The target is ferrous iron transport protein A from Eubacteriales, or possibly one domain of it.

Target sequence: MLKLNECAIGGRYVVDSVQVDEGITRRLEALGVNEGTPVNILNKKGSGSVIIKVRGTRLALGKRLSDGITVREEHGV

Starting nanobody, numbered sequentially like the target: QVQLVESGGGSVQAGGSLRLSCAASGTTLSRLSIGWFRQAPGKEREGVAALSWLFRSTYYADSVKGRFTVSLDNAKNTVYLQMNSLKPEDTALYYCAATRGFFEGYFDPEDYDYWGQGTQVTVSA

The two are predicted to dock like this:
């Protein structure tokens, strides 16, 4: 179980938990970011931001969000 | 097709105010990250102010904090930049930009998908 900021660039993961402010959690769920959602790590920035792709949408998530979202490695088929 | 059209630029004396507008078509701004950028001659484009619906918050460059205010009018699908206490160093071409990506206090032009053509602001000493 990894935090988003611990993931490798180019890696594929699955969201395990979203533990952030309730209002932000609801808006992330509206974007499809919730438990079980596949995510790709596109880039990481020195500020602690992580750029991901989820359901075709690019998101740049700051340190607060990347610390509060945990993922697991995606199982291949 | 998304279009962003800026307006409200012009010439003003130092200490004056201007309000820039950015009207959008082909998308709904309230579901995007919206930013104002500016570029002075011979300088790189820099972020000025941004809105994020994800974070329900606004962000400002240190050089404009307390002087500029960004806001969104959902009914008109228009974002505004209220610029007060203008200084000659605020002289630049101002751009409205939007993206489906979401950012926390971040002004990287490469992260914005849609751009207006810009509106000129000139502040005389």
């Amino acid at each position: 179980m990894l935090k988003l900021n611990e993931c490798a660039i180019g890696g594929r993961y699955v969201v395990d938990s979203v533990q952030v402010d309730e209002g932000i959690t609801r808006r992330l769920e509206a974007l499809g970011v919730n438990e079980g959602t596949p995510v790709n790590i596109l880039n990481k920035k020195g500020s602690g931001s992580v750029i991901i792709k989820v359901r075709g949408t690019r998101l740049a998530l700051g340190k607060r969000l990347s610390d509060g979202i945990t993922v697991r490695e995606e199982h291949g088929v | 097709q998304v279009q962003l059209v800026e307006s409200g630029g012009g010439s003003v004396q130092a200490g004056g105010s201007l309000r820039l507008s950015c009207a959008a078509s082909g998308t709904t701004l309230s579901r995007l990250s919206i930013g104002w950028f500016r570029q002075a001659p011979g300088k790189e484009r820099e972020g000025v102010a941004a809105l994020s619906w994800l974070f329900r918050s606004t962000y400002y460059a240190d050089s404009v904090k307390g002087r500029f205010t960004v806001s969104l009018d959902n009914a008109k699908n228009t974002v505004y930049l209220q610029m007060n206490s203008l200084k000659p160093e605020d002289t630049a071409l101002y751009y409205c930009a939007a993206t489906r990506g979401f950012f926390e206090g971040y002004f990287d032009p490469e992260d914005y998908d849609y751009w207006g053509q810009g509106t000129q602001v000139t502040v005389s000493a």

All structures here come from a model, and all binding effects are predictions drawn from those structures rather than measurements.

## Trial 1: T99V and E110P

The starting nanobody is the first template, the best design so far, and receives T99V and E110P in CDR3. T99 only grazes the target's R58, and E110 has no stable contact. The pair is expected to hurt binding and is dropped. The variant cannot be placed on the target with confidence. Losing a hydroxyl or stiffening the backbone with proline may disturb the loop.

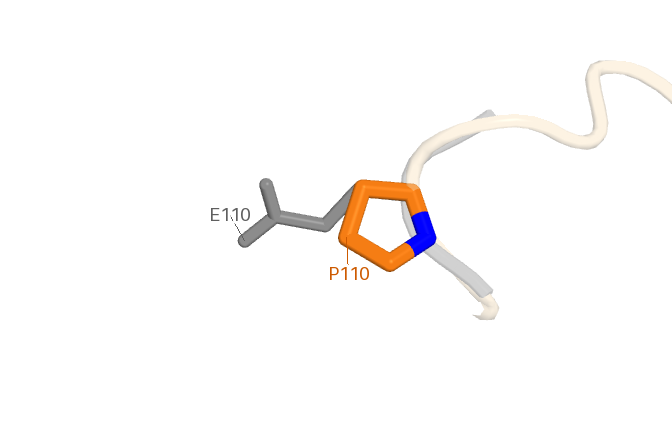
E110P overlaid on the template's pose, with no target residue close enough to draw; close-ups show old side chains in gray, new ones in orange and target residues in blue. These views use one predicted model apiece and draw its polar contacts as dashes; the discussion ignores those that don't recur across predictions.

## Trial 2: R56Q and D113Y

In CDR2, R56Q replaces an arginine that lies against the target's R27, bringing like charges together. In CDR3, D113Y replaces an aspartate that forms a salt bridge with the target's R58. The variant comes out ahead in the prediction and becomes the template. Q56 still rests on R27, while Y113 has no lasting contact. Relief of the repulsion may outweigh the lost salt bridge, although neither mutation is tested alone.

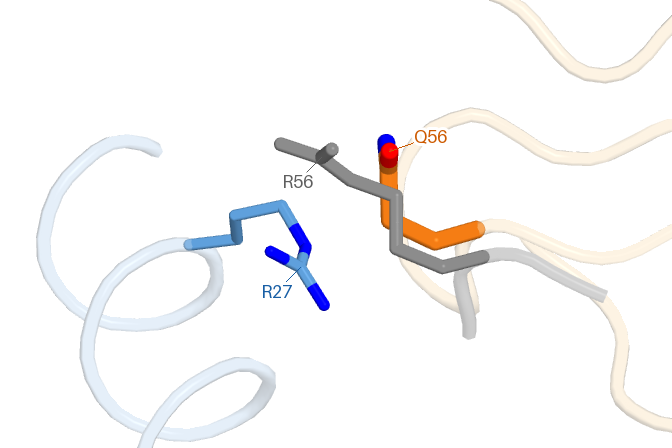
R56Q beside the target's R27.

## Trial 3: G105N

G105N adds a side chain at a CDR3 position with no stable target contact. It is predicted to boost binding greatly and is carried forward. N105 also stays clear of the target, but its surroundings change. The binder's R100 gains a backbone-to-backbone hydrogen bond with the target's A60, and E104 packs against the target's G62 and hydrogen-bonds to the backbone of K63. The binder's W53 loses a backbone hydrogen bond to the target's R27. Asparagine is less flexible than glycine and may settle the loop into a better-fitting shape.

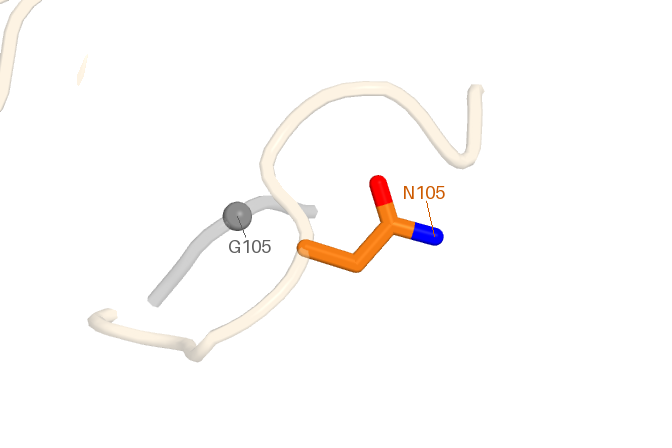
G105N, with no target residue near enough to show.

## Trial 4: F103H

F103H replaces a CDR3 phenylalanine that packs against the target's A60. The variant falls far behind in the prediction. H103 merely brushes the target's S49, A60 and G62. The binder's W53 regains its bond to R27, but R100 loses its backbone pairing with A60. A smaller, more polar ring probably covers the alanine too poorly to hold the loop against this strand.

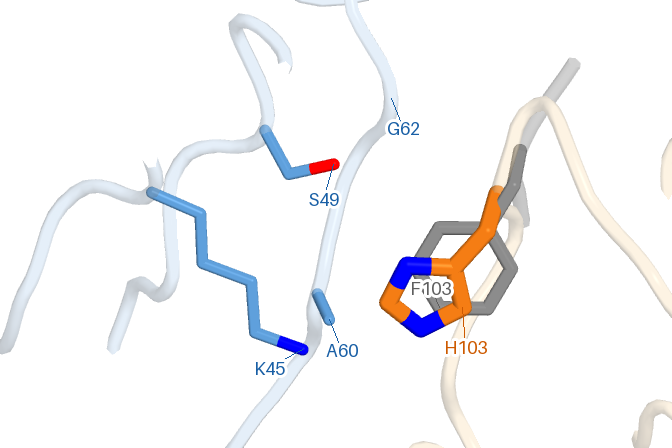
F103H near the target's K45, S49, A60 and G62.

## Trial 5: G101Y and D111G

Both mutations lie in CDR3, where G101 lightly touches the target's A60 and D111 forms a salt bridge with the target's K45. Together, G101Y and D111G are expected to hurt binding badly. No reliable pose emerges. The tyrosine may crowd the target's strand, and the glycine cannot pair with a lysine, so either could be responsible.

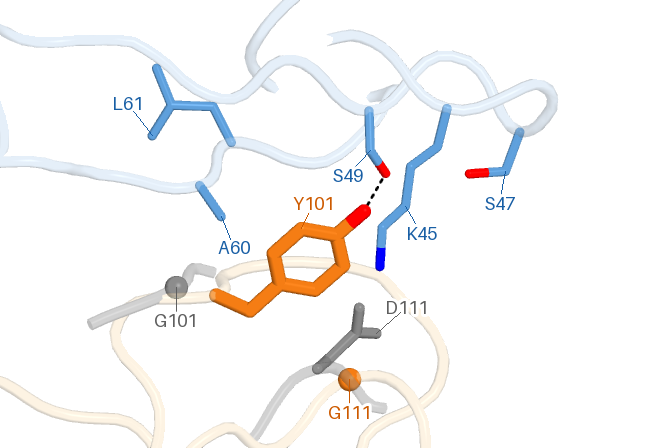
G101Y and D111G with the target's K45, S47, S49, A60 and L61.

## Trial 6: L54G and G101L

L54G removes a CDR2 side chain that sits against the target's helical residues I24, R27, L28 and L65; L54 also makes a backbone hydrogen bond to R27. G101L enlarges the glycine beside the target's A60. Predicted binding diminishes sharply, and the model finds no dependable placement. Emptying a hydrophobic patch and crowding CDR3 are both plausible causes.

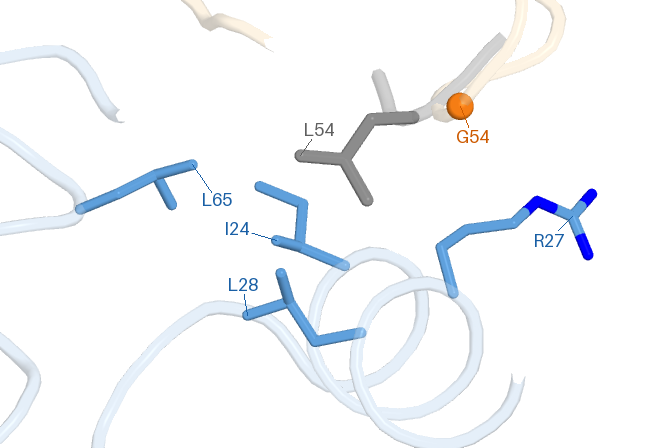
L54G among the target's I24, R27, L28 and L65.

## Trial 7: R100K

R100K exchanges one positive residue for another in CDR3, where R100 pairs its backbone with that of the target's A60. The prediction is essentially unchanged, so the template keeps arginine. K100 retains the pairing and packs against the target's T57, while the binder's R31 gains a hydrogen bond to the backbone of the target's A30. The exchange is probably tolerated because lysine supports the same main-chain bond.

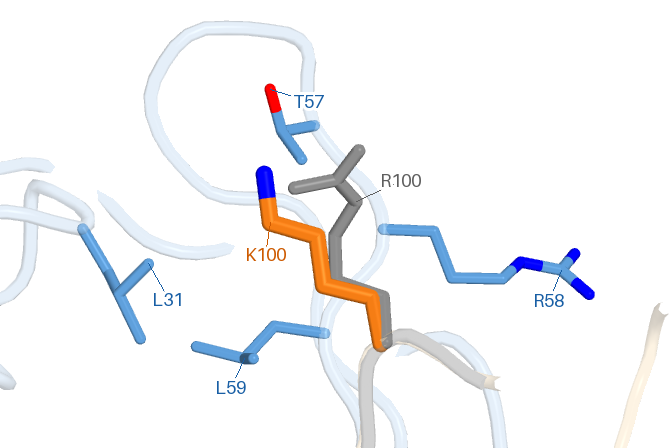
R100K with the target's L31, T57, R58 and L59.

## Trial 8: G101N

G101N changes only the glycine that grazes the target's A60. It is expected to hurt binding severely. N101 just reaches the target's R58, and the binder's W53 recovers its bond to R27. However, the binder's R100 and F102 lose their backbone pairings with the target's A60 and G62, respectively, and E104 no longer packs on the target's K63. Glycine appears to let the two backbones approach closely, which would also fit the results with tyrosine and leucine here.

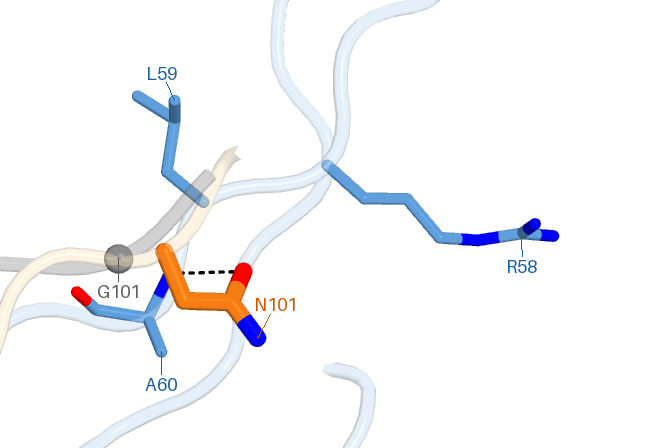
G101N beside the target's R58, L59 and A60.

## Trial 9: R31K and E104D

R31K alters a CDR1 residue in slight contact with the target's A30. E104D shortens a CDR3 glutamate that packs on the target's G62, K63 and R64 and hydrogen-bonds to the backbone of K63 and R64. The pair is expected to help, and both mutations enter the template.

K31 only brushes the target's L31. D104 keeps the hydrogen bonds and the packing on K63 and R64, though not on G62. The binder's R100 gains hydrogen bonds to the target's T57 and to the backbone of L31 and R58. The shorter acid may draw the loop closer, but its share of the gain cannot be separated from that of R31K.

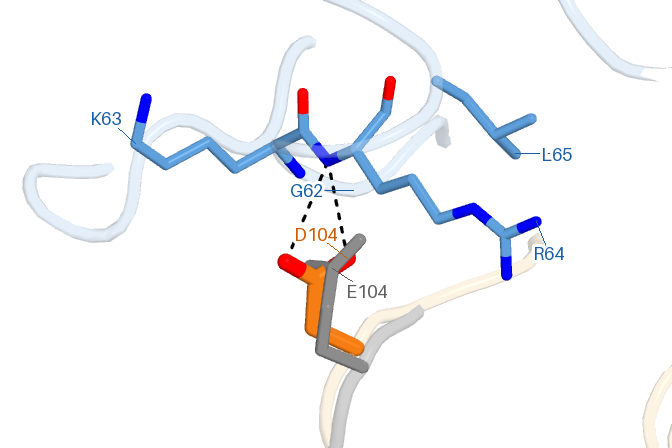
E104D with the target's G62, K63, R64 and L65.

## Trial 10: R100K

R100K is applied to the updated template, whose R100 now hydrogen-bonds to the target's L31, T57 and R58, packs on L59 and pairs with A60. Predicted binding stays about level, and arginine is retained. K100 keeps only the backbone pairing with A60 and packs on T57. This suggests that the main-chain bond matters more than the arginine's additional hydrogen bonds.

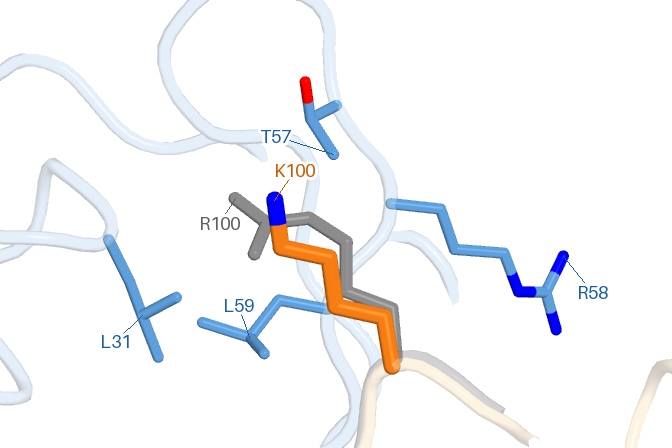
R100K in the updated template, near the target's L31, T57, R58 and L59.

## Trial 11: L54E

L54E puts an acid in place of the leucine lying against the target's I24, R27, L28 and L65. This mutation is predicted to diminish binding greatly. E54 keeps only a faint contact with R27. The binder's F102 shifts onto the target's I24, R27 and L28, F55 leaves the target's L65, and R100 loses hydrogen bonds to the target's L31 and T57. Despite the nearby arginine, the patch is largely nonpolar, and burying a carboxylate there is probably too costly.

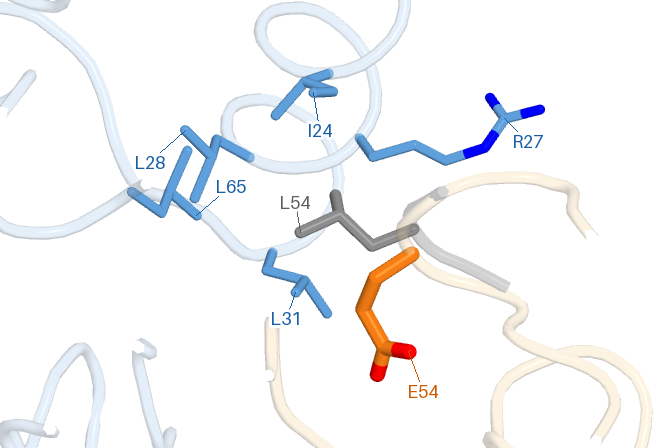
L54E with the target's I24, R27, L28, L31 and L65.

## Trial 12: L54Y and F102L

L54Y enlarges the same CDR2 leucine. F102L shrinks a CDR3 residue that packs on the target's L31 and L59 and pairs its backbone with A60 and G62. The variant comes out far behind in the prediction, with no trustworthy pose. Both new side chains are largely hydrophobic, so a mismatch of shape at either site is a possible cause.

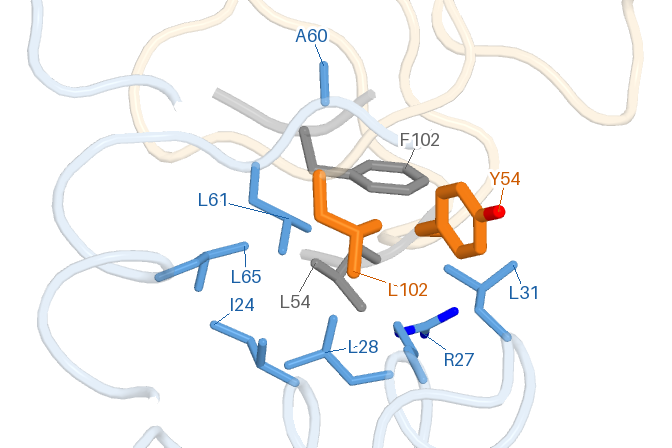
F102L and L54Y with the target's I24, R27, L28, L31, A60, L61 and L65.

## Trial 13: W53E

W53E replaces the CDR2 tryptophan that rests on the target's R27 and L31. A large loss of binding is predicted, and the complex cannot be modelled confidently. An indole can cover a leucine and lie along an arginine. Glutamate offers an opposite charge to R27, but apparently cannot replace that broad surface.

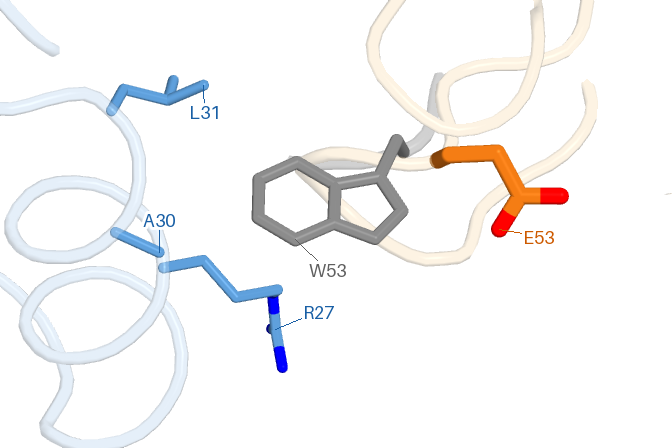
W53E overlaid on the template's pose, beside the target's R27, A30 and L31.

## Trial 14: F55Y and F102P

F55Y adds a hydroxyl to a CDR2 ring that contacts the target's I24, R64 and L65. F102P replaces the ring against the target's L31 and L59. The combination is expected to hurt binding considerably and yields no convincing pose. Proline lacks the amide hydrogen used in backbone pairing, which could explain the result, so the effect of the hydroxyl remains unknown.

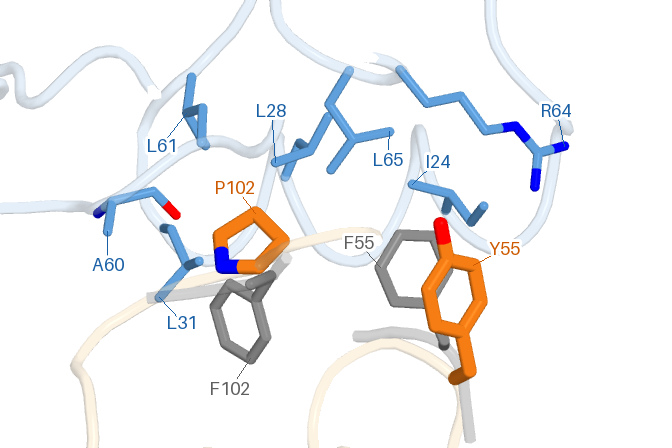
F102P and F55Y with the target's I24, L28, L31, A60, L61, R64 and L65.

## Trial 15: F55H and D111N

F55H places a more polar ring at the site facing the target's I24, R64 and L65, while D111N neutralizes the partner of the target's K45. The prediction puts this variant far behind the template, and its placement is uncertain. Weaker nonpolar packing, the missing charge pair or both may be to blame.

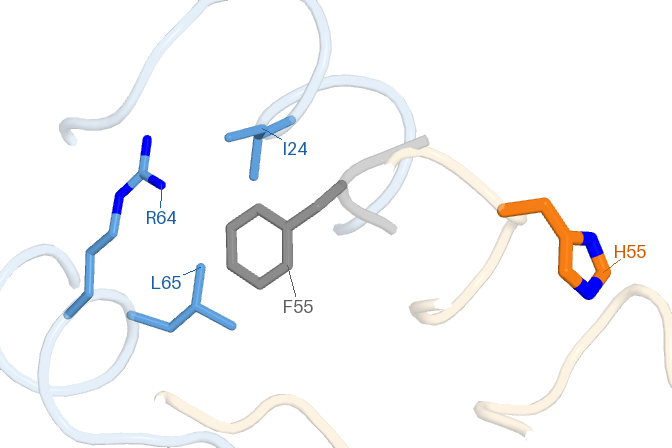
F55H overlaid on the template's pose, near the target's I24, R64 and L65.

## Trial 16: L54W and R100G

L54W brings a bulky indole to the target's patch around I24 and L28. R100G removes the side chain that reaches the target's L31, T57, R58 and L59. Binding is predicted to diminish steeply, and no clear pose is found. Tryptophan may not fit where leucine does, and glycine, unlike lysine, may leave CDR3 too mobile.

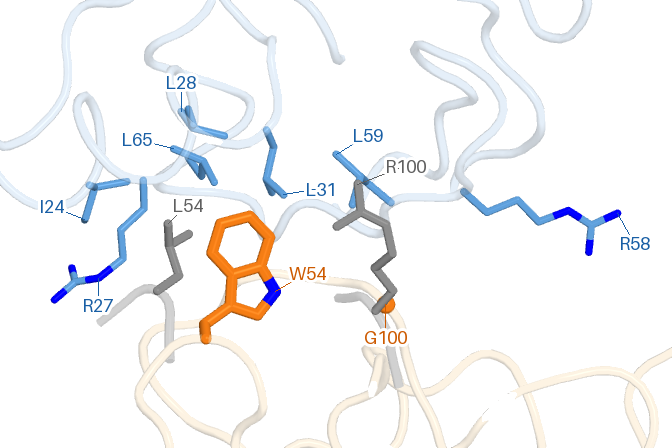
L54W and R100G with the target's I24, R27, L28, L31, R58, L59 and L65.

## Trial 17: F102P and D111E

F102P, at the residue that packs on the target's L31 and L59, is now combined with D111E, which lengthens the acid paired with the target's K45. These mutations are expected to hurt binding greatly. The model again settles on no reliable arrangement. Because the charge is preserved, proline is the likelier cause, though the longer acid is not cleared.

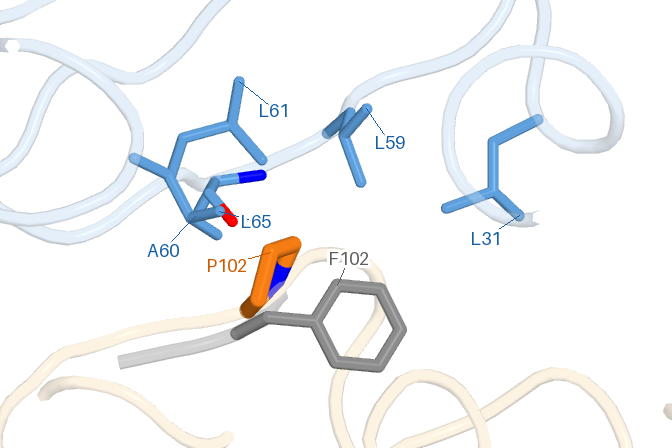
F102P overlaid on the template's pose, with the target's L31, L59, A60, L61 and L65.

## Trial 18: F55V and Y113L

F55V shortens the side chain against the target's I24, R64 and L65, and Y113L changes a CDR3 residue with no stable target contact. The variant lands well behind in the prediction, by a large margin, and lacks a dependable pose. Valine may be too short to span the patch, although Y113 could also support the nanobody's own structure.

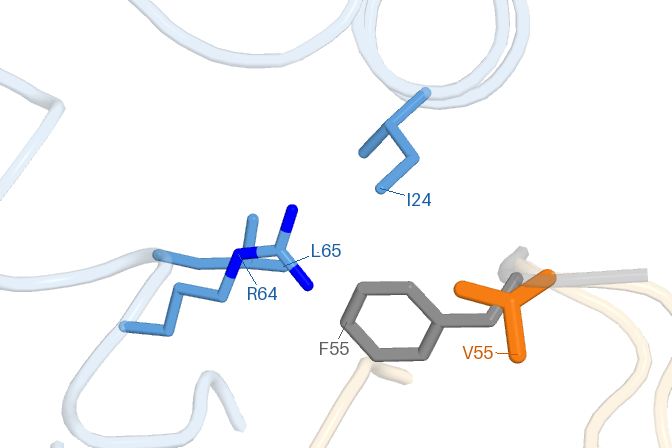
F55V beside the target's I24, R64 and L65.

## Trial 19: F102R

F102R alone replaces the phenylalanine that packs on the target's L31 and L59 and pairs with A60 and G62. It is predicted to diminish binding drastically, leaving no credible pose. Arginine could still make the backbone bonds, so the likely problem is a charge against the leucines. With the leucine and proline variants, this points to a need for a large nonpolar ring.

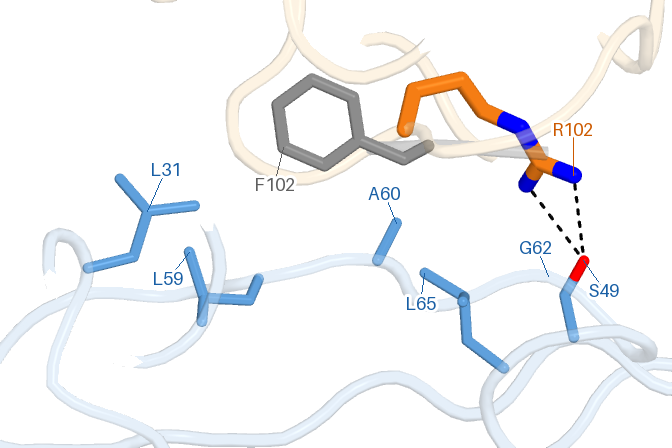
F102R with the target's L31, S49, L59, A60, G62 and L65.

## What the predictions favor

The best design is the template from trial 9, which carries R31K, R56Q, E104D, G105N and D113Y. It comes out far ahead of the starting nanobody in the prediction, and its interface is modelled with confidence.

Final sequence: QVQLVESGGGSVQAGGSLRLSCAASGTTLSKLSIGWFRQAPGKEREGVAALSWLFQSTYYADSVKGRFTVSLDNAKNTVYLQMNSLKPEDTALYYCAATRGFFDNYFDPEDYYYWGQGTQVTVSA

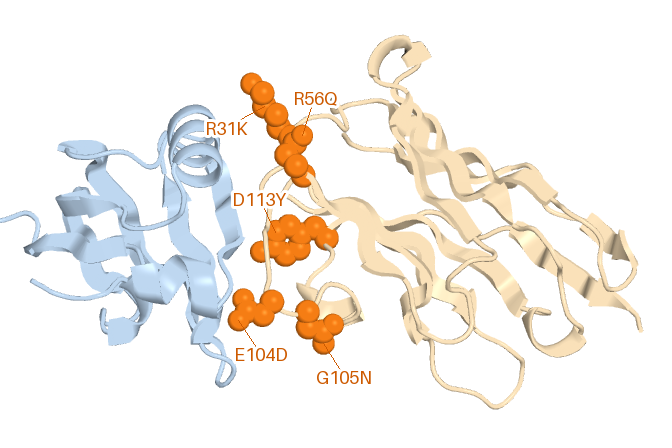
The final complex, with the target in pale blue, the binder in pale orange and the side chains that differ from the start as orange spheres.

Against the target's helices, the predictions favor a hydrophobic CDR2: tryptophan at binder position 53, leucine at 54 and, less certainly, phenylalanine at 55. These cover the target's I24, R27, L28, L31 and L65. Neutral glutamine at binder position 56 appears to suit R27.

Along the target's strand and the turn beyond it, they favor a CDR3 that pairs its backbone with A60 and G62. In the binder, this means arginine or lysine at 100, glycine at 101, phenylalanine at 102 and 103, and asparagine at 105, which seems to act through loop shape. The best design also has aspartate at 104 against the target's K63 and R64, and at 111 against K45, though neither position is tested alone.

The changes to avoid are acids at binder positions 53 or 54, a side chain at 101, a charged or polar replacement for the rings at 102 and 103, and anything likely to pull the CDR3 backbone away from the target's strand.